Side-chain swaps in a nanobody designed against a Rid family hydrolase

The target is a bacterial Rid family detoxifying hydrolase.

Target sequence: MKEIMHSTYAHTPVGPYSLAVKAGSLIFMSGQIAPAATGANLYEAQTRAILNTIQSILHSWQLTMDNILKATIFLTDMNQFSVVNDVYASFFPTTPPARSCVEVSSLPKDSKVEIEVIVTAE

Starting nanobody, numbered sequentially along the chain: QVQLQESGGGLVQAGGSLRLSCAVSGITASYVNMYWYRQAPGKQRELVAIIFGDGYLYYADSAKGRFTISRDNTKNTVYLQMDNLKPEDTAVYYCNAGLGIDEYWGQGTQVTVSS

Modelled complex:
Amino acid sequence: MKEIMHSTYAHTPVGPYSLAVKAGSLIFMSGQIAPAATGANLYEAQTRAILNTIQSILHSWQLTMDNILKATIFLTDMNQFSVVNDVYASFFPTTPPARSCVEVSSLPKDSKVEIEVIVTAE
Amino acid sequence: QVQLQESGGGLVQAGGSLRLSCAVSGITASYVNMYWYRQAPGKQRELVAIIFGDGYLYYADSAKGRFTISRDNTKNTVYLQMDNLKPEDTAVYYCNAGLGIDEYWGQGTQVTVSS
């Protein structure tokens, strides 16, 4: 059965989507963005903010980053991949999830990075 | 209800120090990214410093070497230690918390640096 997941550490959905959906032991989280994150490099700052948000959402469900099975990274400039990857690696020091990284023309709210994850509740 | 309350502003002589505080309620400050901004009269609000949820720190060029952002998780409070203050640091300082696309702002605290 489909279960809708909620967290105080995520914005309330503003459209026809859920923060995350659980089916059996699998949780499918909507792509996370952080368009207000700023710093010397927007790709670095948004990647860090997104991963901190994902971690906080998982902690609110009594889960950790180690429960992530698959991460998909969307970015608007593949030349920034090494910057994004360095931040990403710092959140997965031992057992990284399966991963895809793709370049896209644009992301919501003029974001530079979006990350979605599939998580195991076990 | 998420609330941010800044304090610690005031008048200080150039070369002096101030410590700003941002008391956070309604969320855990170590679970979000926390920002200090400032806005001088007639200027756009500018970023000063960030403490990310994982503890990573960022400083704007104007703050490097002089300002230190930190967090006390037992008090759920974020600090901005400002040393060697200059007249150009005069501004209202704002605390901000980011949750994805949502932002929460404090009311601001005035810092005035006299020459």

All structures and binding effects here are computed predictions, not measurements.

Variant 1. The binder receives N33->Q/Y56->W/L99->T, a swap in each CDR. N33 rests on target A49, Y56 hydrogen-bonds to target E44 and lies against R48, and L99 meets target Y9. With the starting design as the baseline, the combination sharply lowers predicted affinity. No reliable bound arrangement emerges, so the new contacts are unknown and the loss cannot be assigned to one swap.

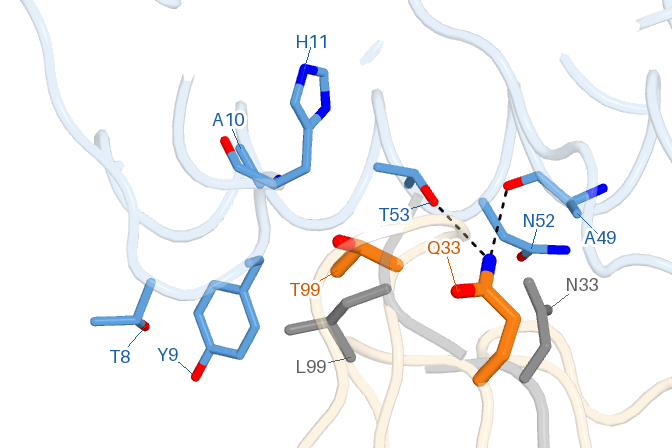
N33->Q and L99->T near target Y9, A10 and A49, with old side chains in gray, new ones in orange and target residues in blue. The close-ups each come from a single predicted structure, whose polar contacts are dashed; the discussion ignores those that don't recur across predictions.

Variant 2. D54->W replaces a CDR2 aspartate that forms a salt bridge with target R48, hydrogen-bonds to target N52 through both backbone and side chain, and touches target F91. In its presence, modeled binding appears greatly diminished. The complex has no dependable geometry. Tryptophan removes the negative charge and adds a large ring, and either could plausibly upset this polar site.

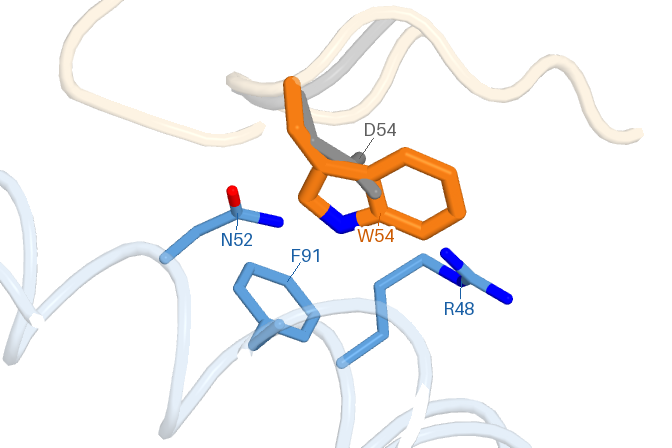
D54->W laid onto the baseline pose, beside target R48, N52 and F91.

Variant 3. V32->Y/D54->S enlarges a CDR1 valine that grazes target Y9 and shortens the aspartate paired with target R48 and N52. The predicted interaction loses much of its strength against the baseline. The binder's placement is uncertain. Serine cannot keep the salt bridge and tyrosine may crowd CDR1, but these effects are not separated.

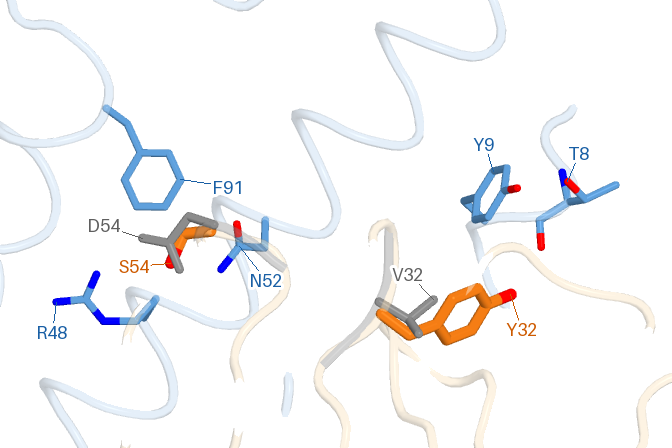
V32->Y/D54->S overlaid on the baseline pose, with target Y9, R48 and N52.

Variant 4. G100->Y adds a ring to CDR3 where glycine lightly brushes target I33, A34, P35 and T53. When binding is computed, the result is a loss relative to the baseline. No convincing complex forms. The loop may need glycine's small size to approach this surface, or its backbone freedom to turn.

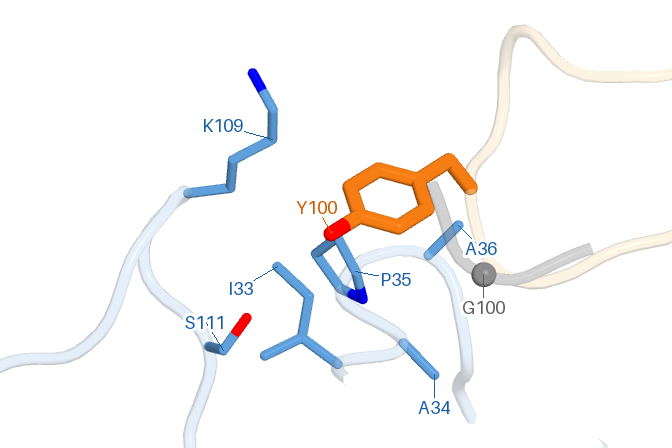
G100->Y placed on the baseline pose, among target I33, A34, P35 and K109.

Variant 5. In I50->D/F52->N/D102->L, binder I50 starts in faint contact with target T38, F52 lies on target A45 and R48, and D102 meets target H11. Given these swaps, the binder is expected to bind worse. Its new contacts cannot be established. Making two hydrophobic CDR2 residues polar may cost useful packing, although the CDR3 swap could also contribute.

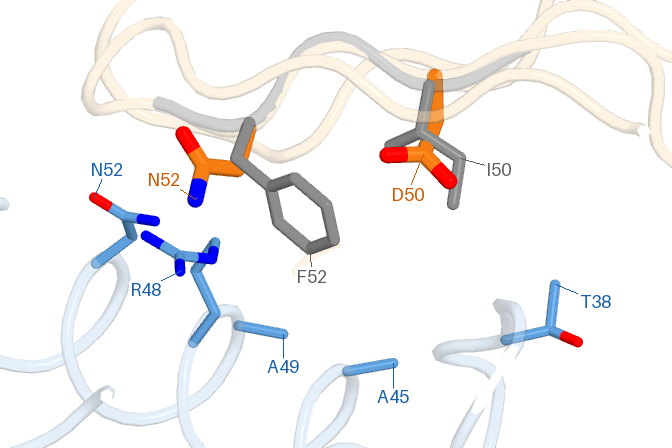
I50->D and F52->N on the baseline pose, facing target T38, A45 and R48.

Variant 6. T28->S/G53->S alters a CDR1 threonine whose backbone and side chain hydrogen-bond to target Y9, and a CDR2 glycine that just reaches target N52. In the prediction, the change seems to hurt badly. The binder finds no well-defined position. Serine retains a hydroxyl at 28, so the old contacts offer little explanation; a need for glycine in the CDR2 turn is one possibility.

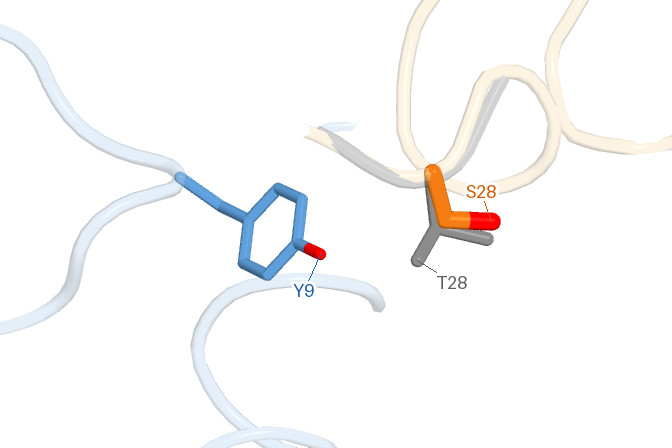
T28->S superimposed on the baseline pose, next to target Y9.

Variant 7. D54->F/Y58->W changes the aspartate facing target R48, N52 and F91, along with a CDR2 tyrosine lying over target G39 and A40. The pair takes predicted affinity far below the baseline. No trustworthy pose results. The loss resembles that with tryptophan alone at 54, though a cost from binder W58 cannot be excluded.

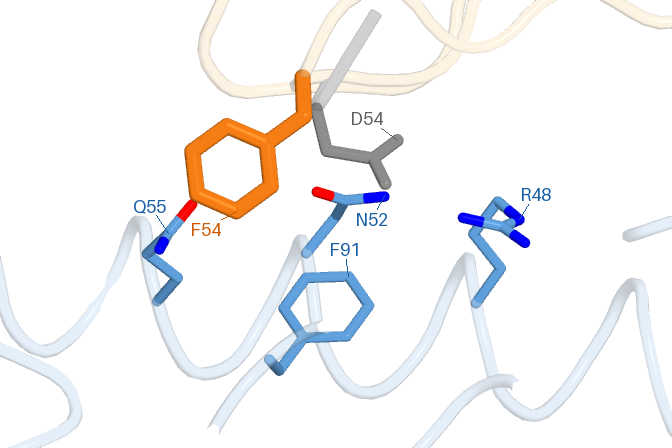
D54->F laid onto the baseline pose, with target R48, N52, Q55 and F91.

Variant 8. A29->V enlarges a CDR1 residue that has no persistent contact with the target. With it present, predicted binding appears essentially unaffected. Valine makes no lasting contact either, which probably explains the tolerance. The starting design remains the baseline.

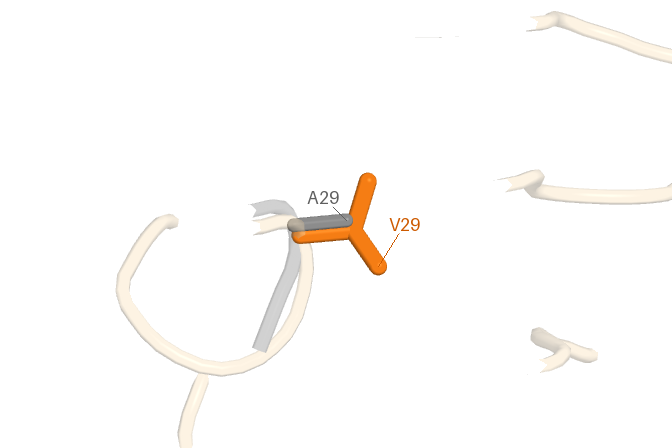
A29->V, with no target residue near enough to be drawn.

Variant 9. I27->W/T28->V changes neighbors in CDR1: I27 leans on target Y9, and T28 hydrogen-bonds to it. The modeled interaction gains strength, and this variant becomes the baseline. W27 lies against target Y9 and adds a hydrogen bond to the backbone of target T8. V28 gives up the side-chain bond to Y9 but keeps the backbone one, while binder N33 gains a bond to the backbone of target A49. The indole, with its broad face and NH donor, may suit this loop, though neither swap is tested alone.

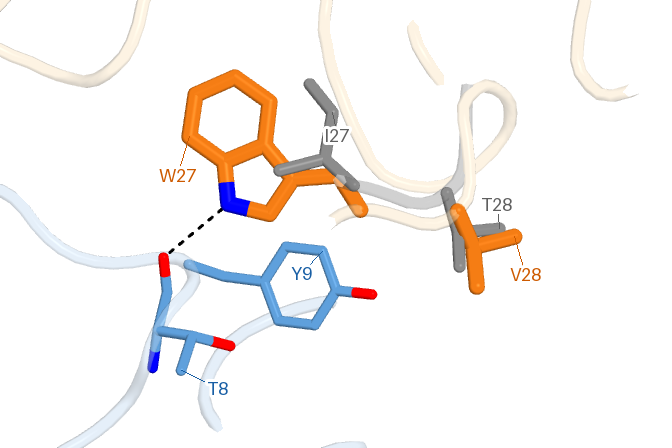
I27->W/T28->V beside target T8 and Y9.

Variant 10. L99->I moves the branch point of a CDR3 side chain that touches target Y9. Computed binding shows a gain over the baseline, and the swap is carried forward. I99 contacts both Y9 and A10 of the target, while the hydrogen bond from binder N33 to target A49 disappears. Since leucine and isoleucine match in size, a better fit of shape is the likely reason.

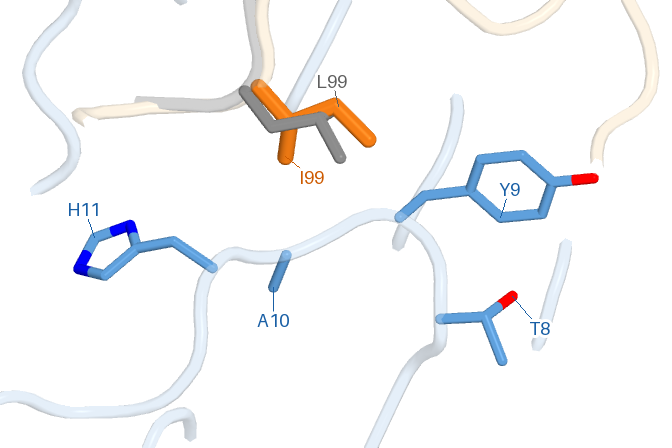
L99->I alongside target T8, Y9, A10 and H11.

Variant 11. A29->V/E103->Q pairs a swap at a position without steady contact with one at a CDR3 glutamate resting on target A36. With both, the binder is predicted to bind better, and both enter the baseline. V29 still has no regular partner and Q103 still meets target A36, so the contacts do not explain the gain. Because A29->V alone is neutral in the starting design, removal of the charge at 103 is the likelier cause.

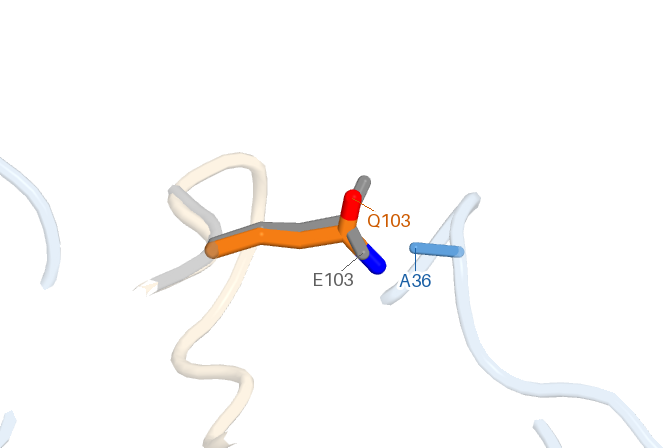
E103->Q next to target A36.

Variant 12. N33->R/D54->Y puts larger residues in place of the asparagine on target A49 and the aspartate bonded to target R48 and N52. The change seems to do severe harm to modeled binding. No bound orientation can be trusted. Both positions face the same target helix, where extra bulk may not fit and a more positive binder surface may repel R48.

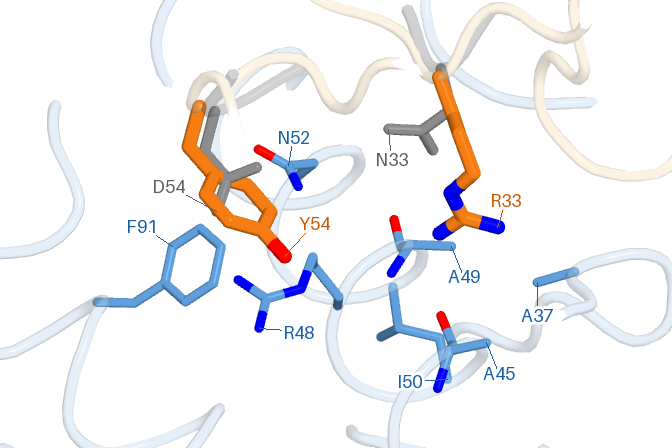
N33->R/D54->Y on the baseline pose, near target R48, A49 and N52.

Variant 13. D54->Y/Y56->W/D102->E alters the binder's links from D54 to target R48 and N52, from Y56 to target E44 and R48, and from D102 to target H11. Relative to the baseline, predicted affinity falls steeply. The interface is left undefined. Losing the polar pairings of CDR2 is a reasonable explanation, but the longer acid at 102 may share the blame.

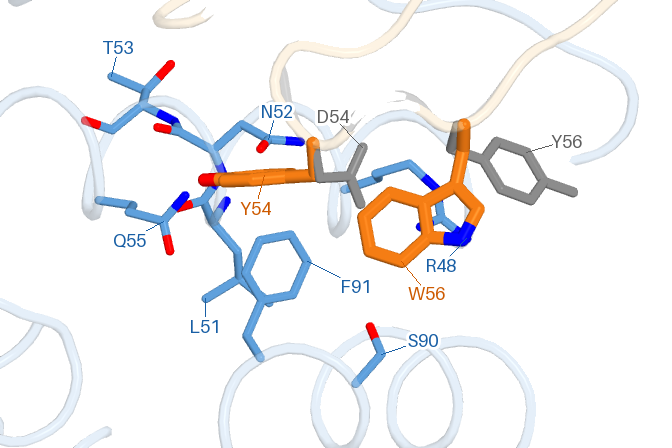
D54->Y and Y56->W overlaid on the baseline pose, with target R48, N52, Q55 and F91.

Variant 14. Y35->S/D54->N trims a binder tyrosine that skims target A37 and converts the acid opposite target R48 and N52 to an amide. In their presence, computed binding appears much weaker. No clear pose is obtained. Asparagine is about the size of aspartate, so the likely causes are the lost charge, altered hydrogen bonding or the missing ring at 35.

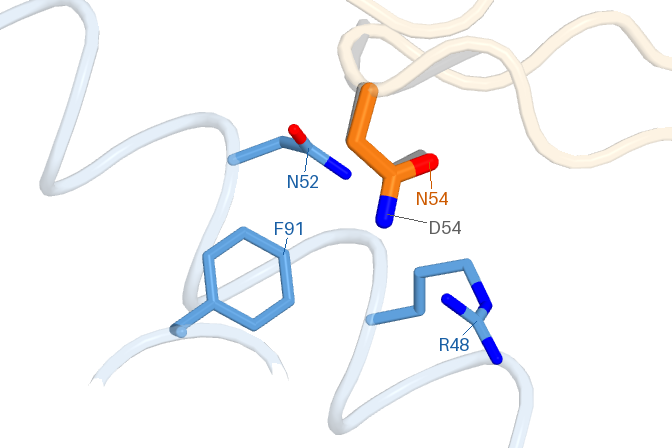
D54->N placed on the baseline pose, beside target R48, N52 and F91.

Variant 15. The swaps are Y31->M/V32->L/Y58->M. Binder Y31 contacts target Y9, S56 and H59, with a backbone hydrogen bond to S56; V32 now rests on target Y9; and Y58 covers target G39 and A40. The predicted interaction gains strength over the baseline, and all three are kept. M31 and L32 preserve their predecessors' contacts, while M58 shifts to target E44 and A45. Binder N33 regains its bond to the backbone of target A49, and I99 reaches target H11. However, F52 leaves target A45, and D54 loses both its packing and its salt bridge with target R48. Flexible nonpolar side chains may let the interface settle differently, with no single swap identifiable as the cause. The salt bridge is evidently dispensable in this model.

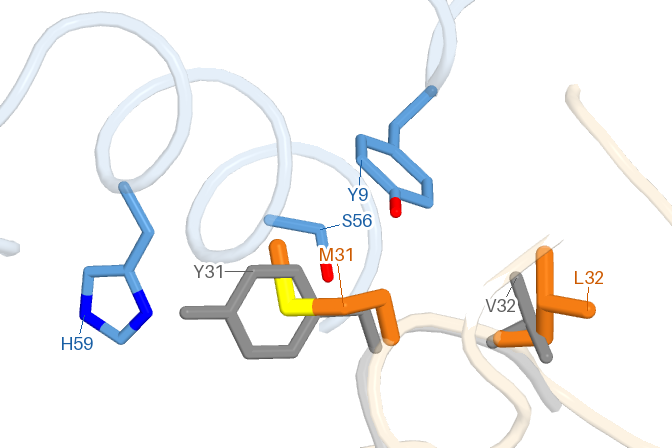
Y31->M and V32->L against target Y9, S56 and H59.

Variant 16. D54->S/I99->G/I101->P changes an aspartate that now touches target N52 and bonds to it through the backbone, plus two CDR3 isoleucines. I99 meets target A10 and H11, and I101 sits among target H11, V14, I33, P35 and K109. The computed result is a large loss of binding relative to the baseline. The new contacts are unresolved. Glycine and proline probably sacrifice nonpolar packing and reshape CDR3, and serine at 54 may add to the cost.

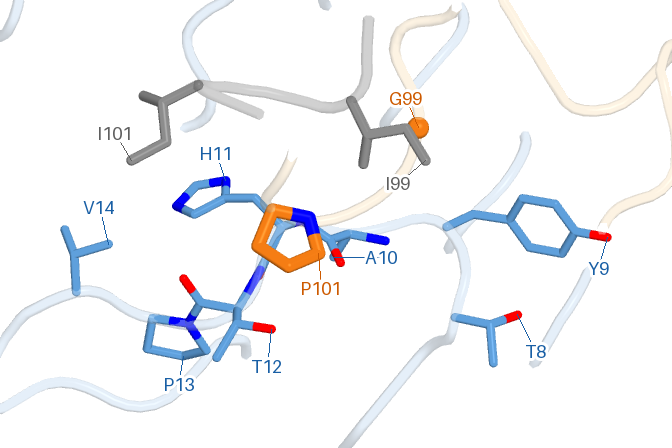
I99->G and I101->P on the baseline pose, along target A10, H11 and V14.

Variant 17. F52->S/D54->E removes the ring lying on target R48 and A49 and lengthens the acid beside target N52. Given this pair, the binder is expected to bind far worse. It cannot be positioned with confidence. Keeping a negative charge at 54 is not sufficient here, perhaps because the ring at 52, the short reach of aspartate, or both are needed.

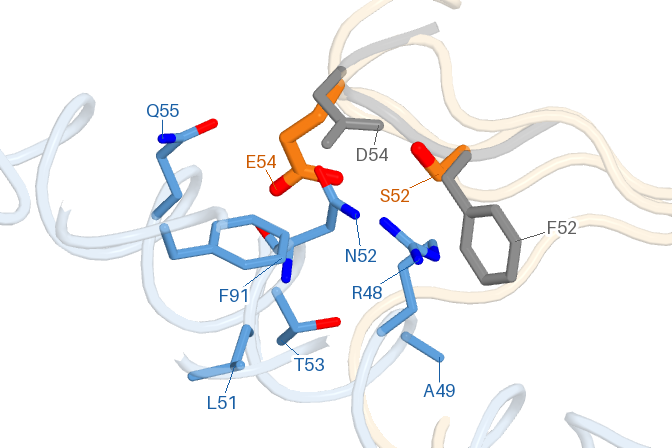
F52->S/D54->E superimposed on the baseline pose, with target R48, A49 and N52.

Variant 18. N33->R/I99->R/I101->R replaces the asparagine bonded to the backbone of target A49 and the isoleucines that together cover target A10, H11, V14, I33, P35 and K109. The change seems to hurt predicted binding greatly. No credible complex emerges. Long, positive side chains probably fit poorly on these partly nonpolar surfaces, especially near target K109.

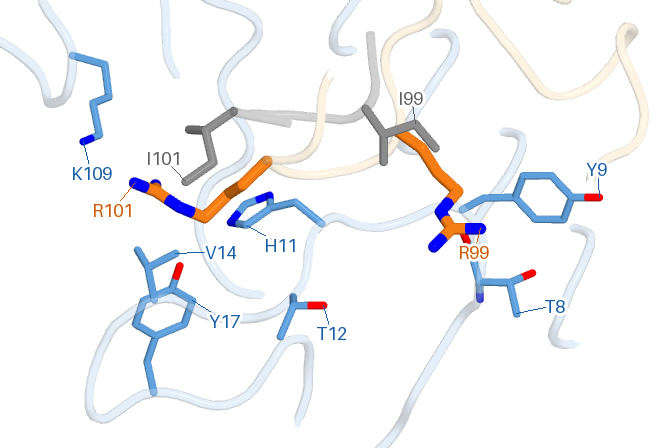
I99->R and I101->R laid onto the baseline pose, near target Y9, H11, V14 and K109.

The best design overall is variant 15, which carries I27->W/T28->V/A29->V/Y31->M/V32->L/Y58->M/L99->I/E103->Q. Its interface is modeled with confidence, and it is predicted to bind far better than the starting nanobody.

Final sequence: QVQLQESGGGLVQAGGSLRLSCAVSGWVVSMLNMYWYRQAPGKQRELVAIIFGDGYLMYADSAKGRFTISRDNTKNTVYLQMDNLKPEDTAVYYCNAGIGIDQYWGQGTQVTVSS

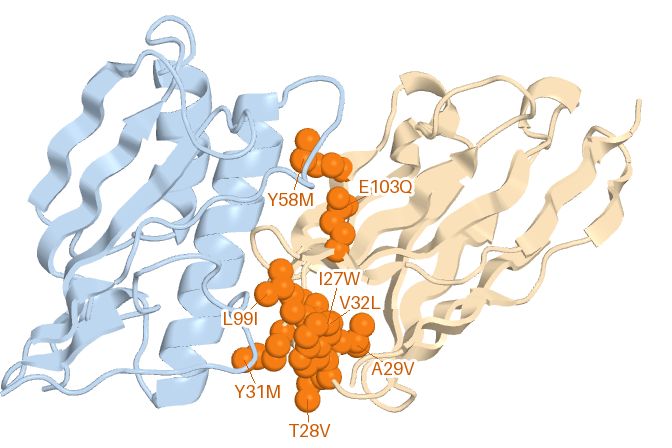
The final complex, with the target in pale blue, the binder in pale orange and side chains that differ from the start as orange spheres.

The predictions favor a binder that covers the target loop from Y9 to V14 with nonpolar side chains. In CDR1, W27, M31 and L32 gather around target Y9, and M31 also reaches target S56 and H59. In CDR3, isoleucine is preferred to leucine at 99, and I101 spans target H11, V14, I33, P35 and K109. Glycine fares better than tyrosine at 100, and neutral glutamine appears to suit position 103 beside target A36. Nearby, binder Y35 rests on target A37, and framework Y37 hydrogen-bonds to target T38 and the backbone of A36.

Along the target helix from E44 to N52, the favored binder keeps short polar residues at N33 and D54 and aromatic rings at F52 and Y56, with methionine at 58. Every variant that replaces D54 is predicted to bind far worse, although only tryptophan is tested alone and the final model lacks the salt bridge. Its fit against target N52, or its role in shaping CDR2, may therefore matter more than charge pairing. The predictions argue against replacing this aspartate or adding bulk at 100. More tentatively, since the evidence comes from combined swaps, they also disfavor lengthening residue 33, making 52 small and polar, and exchanging the isoleucines at 99 and 101 for charged or backbone-altering residues.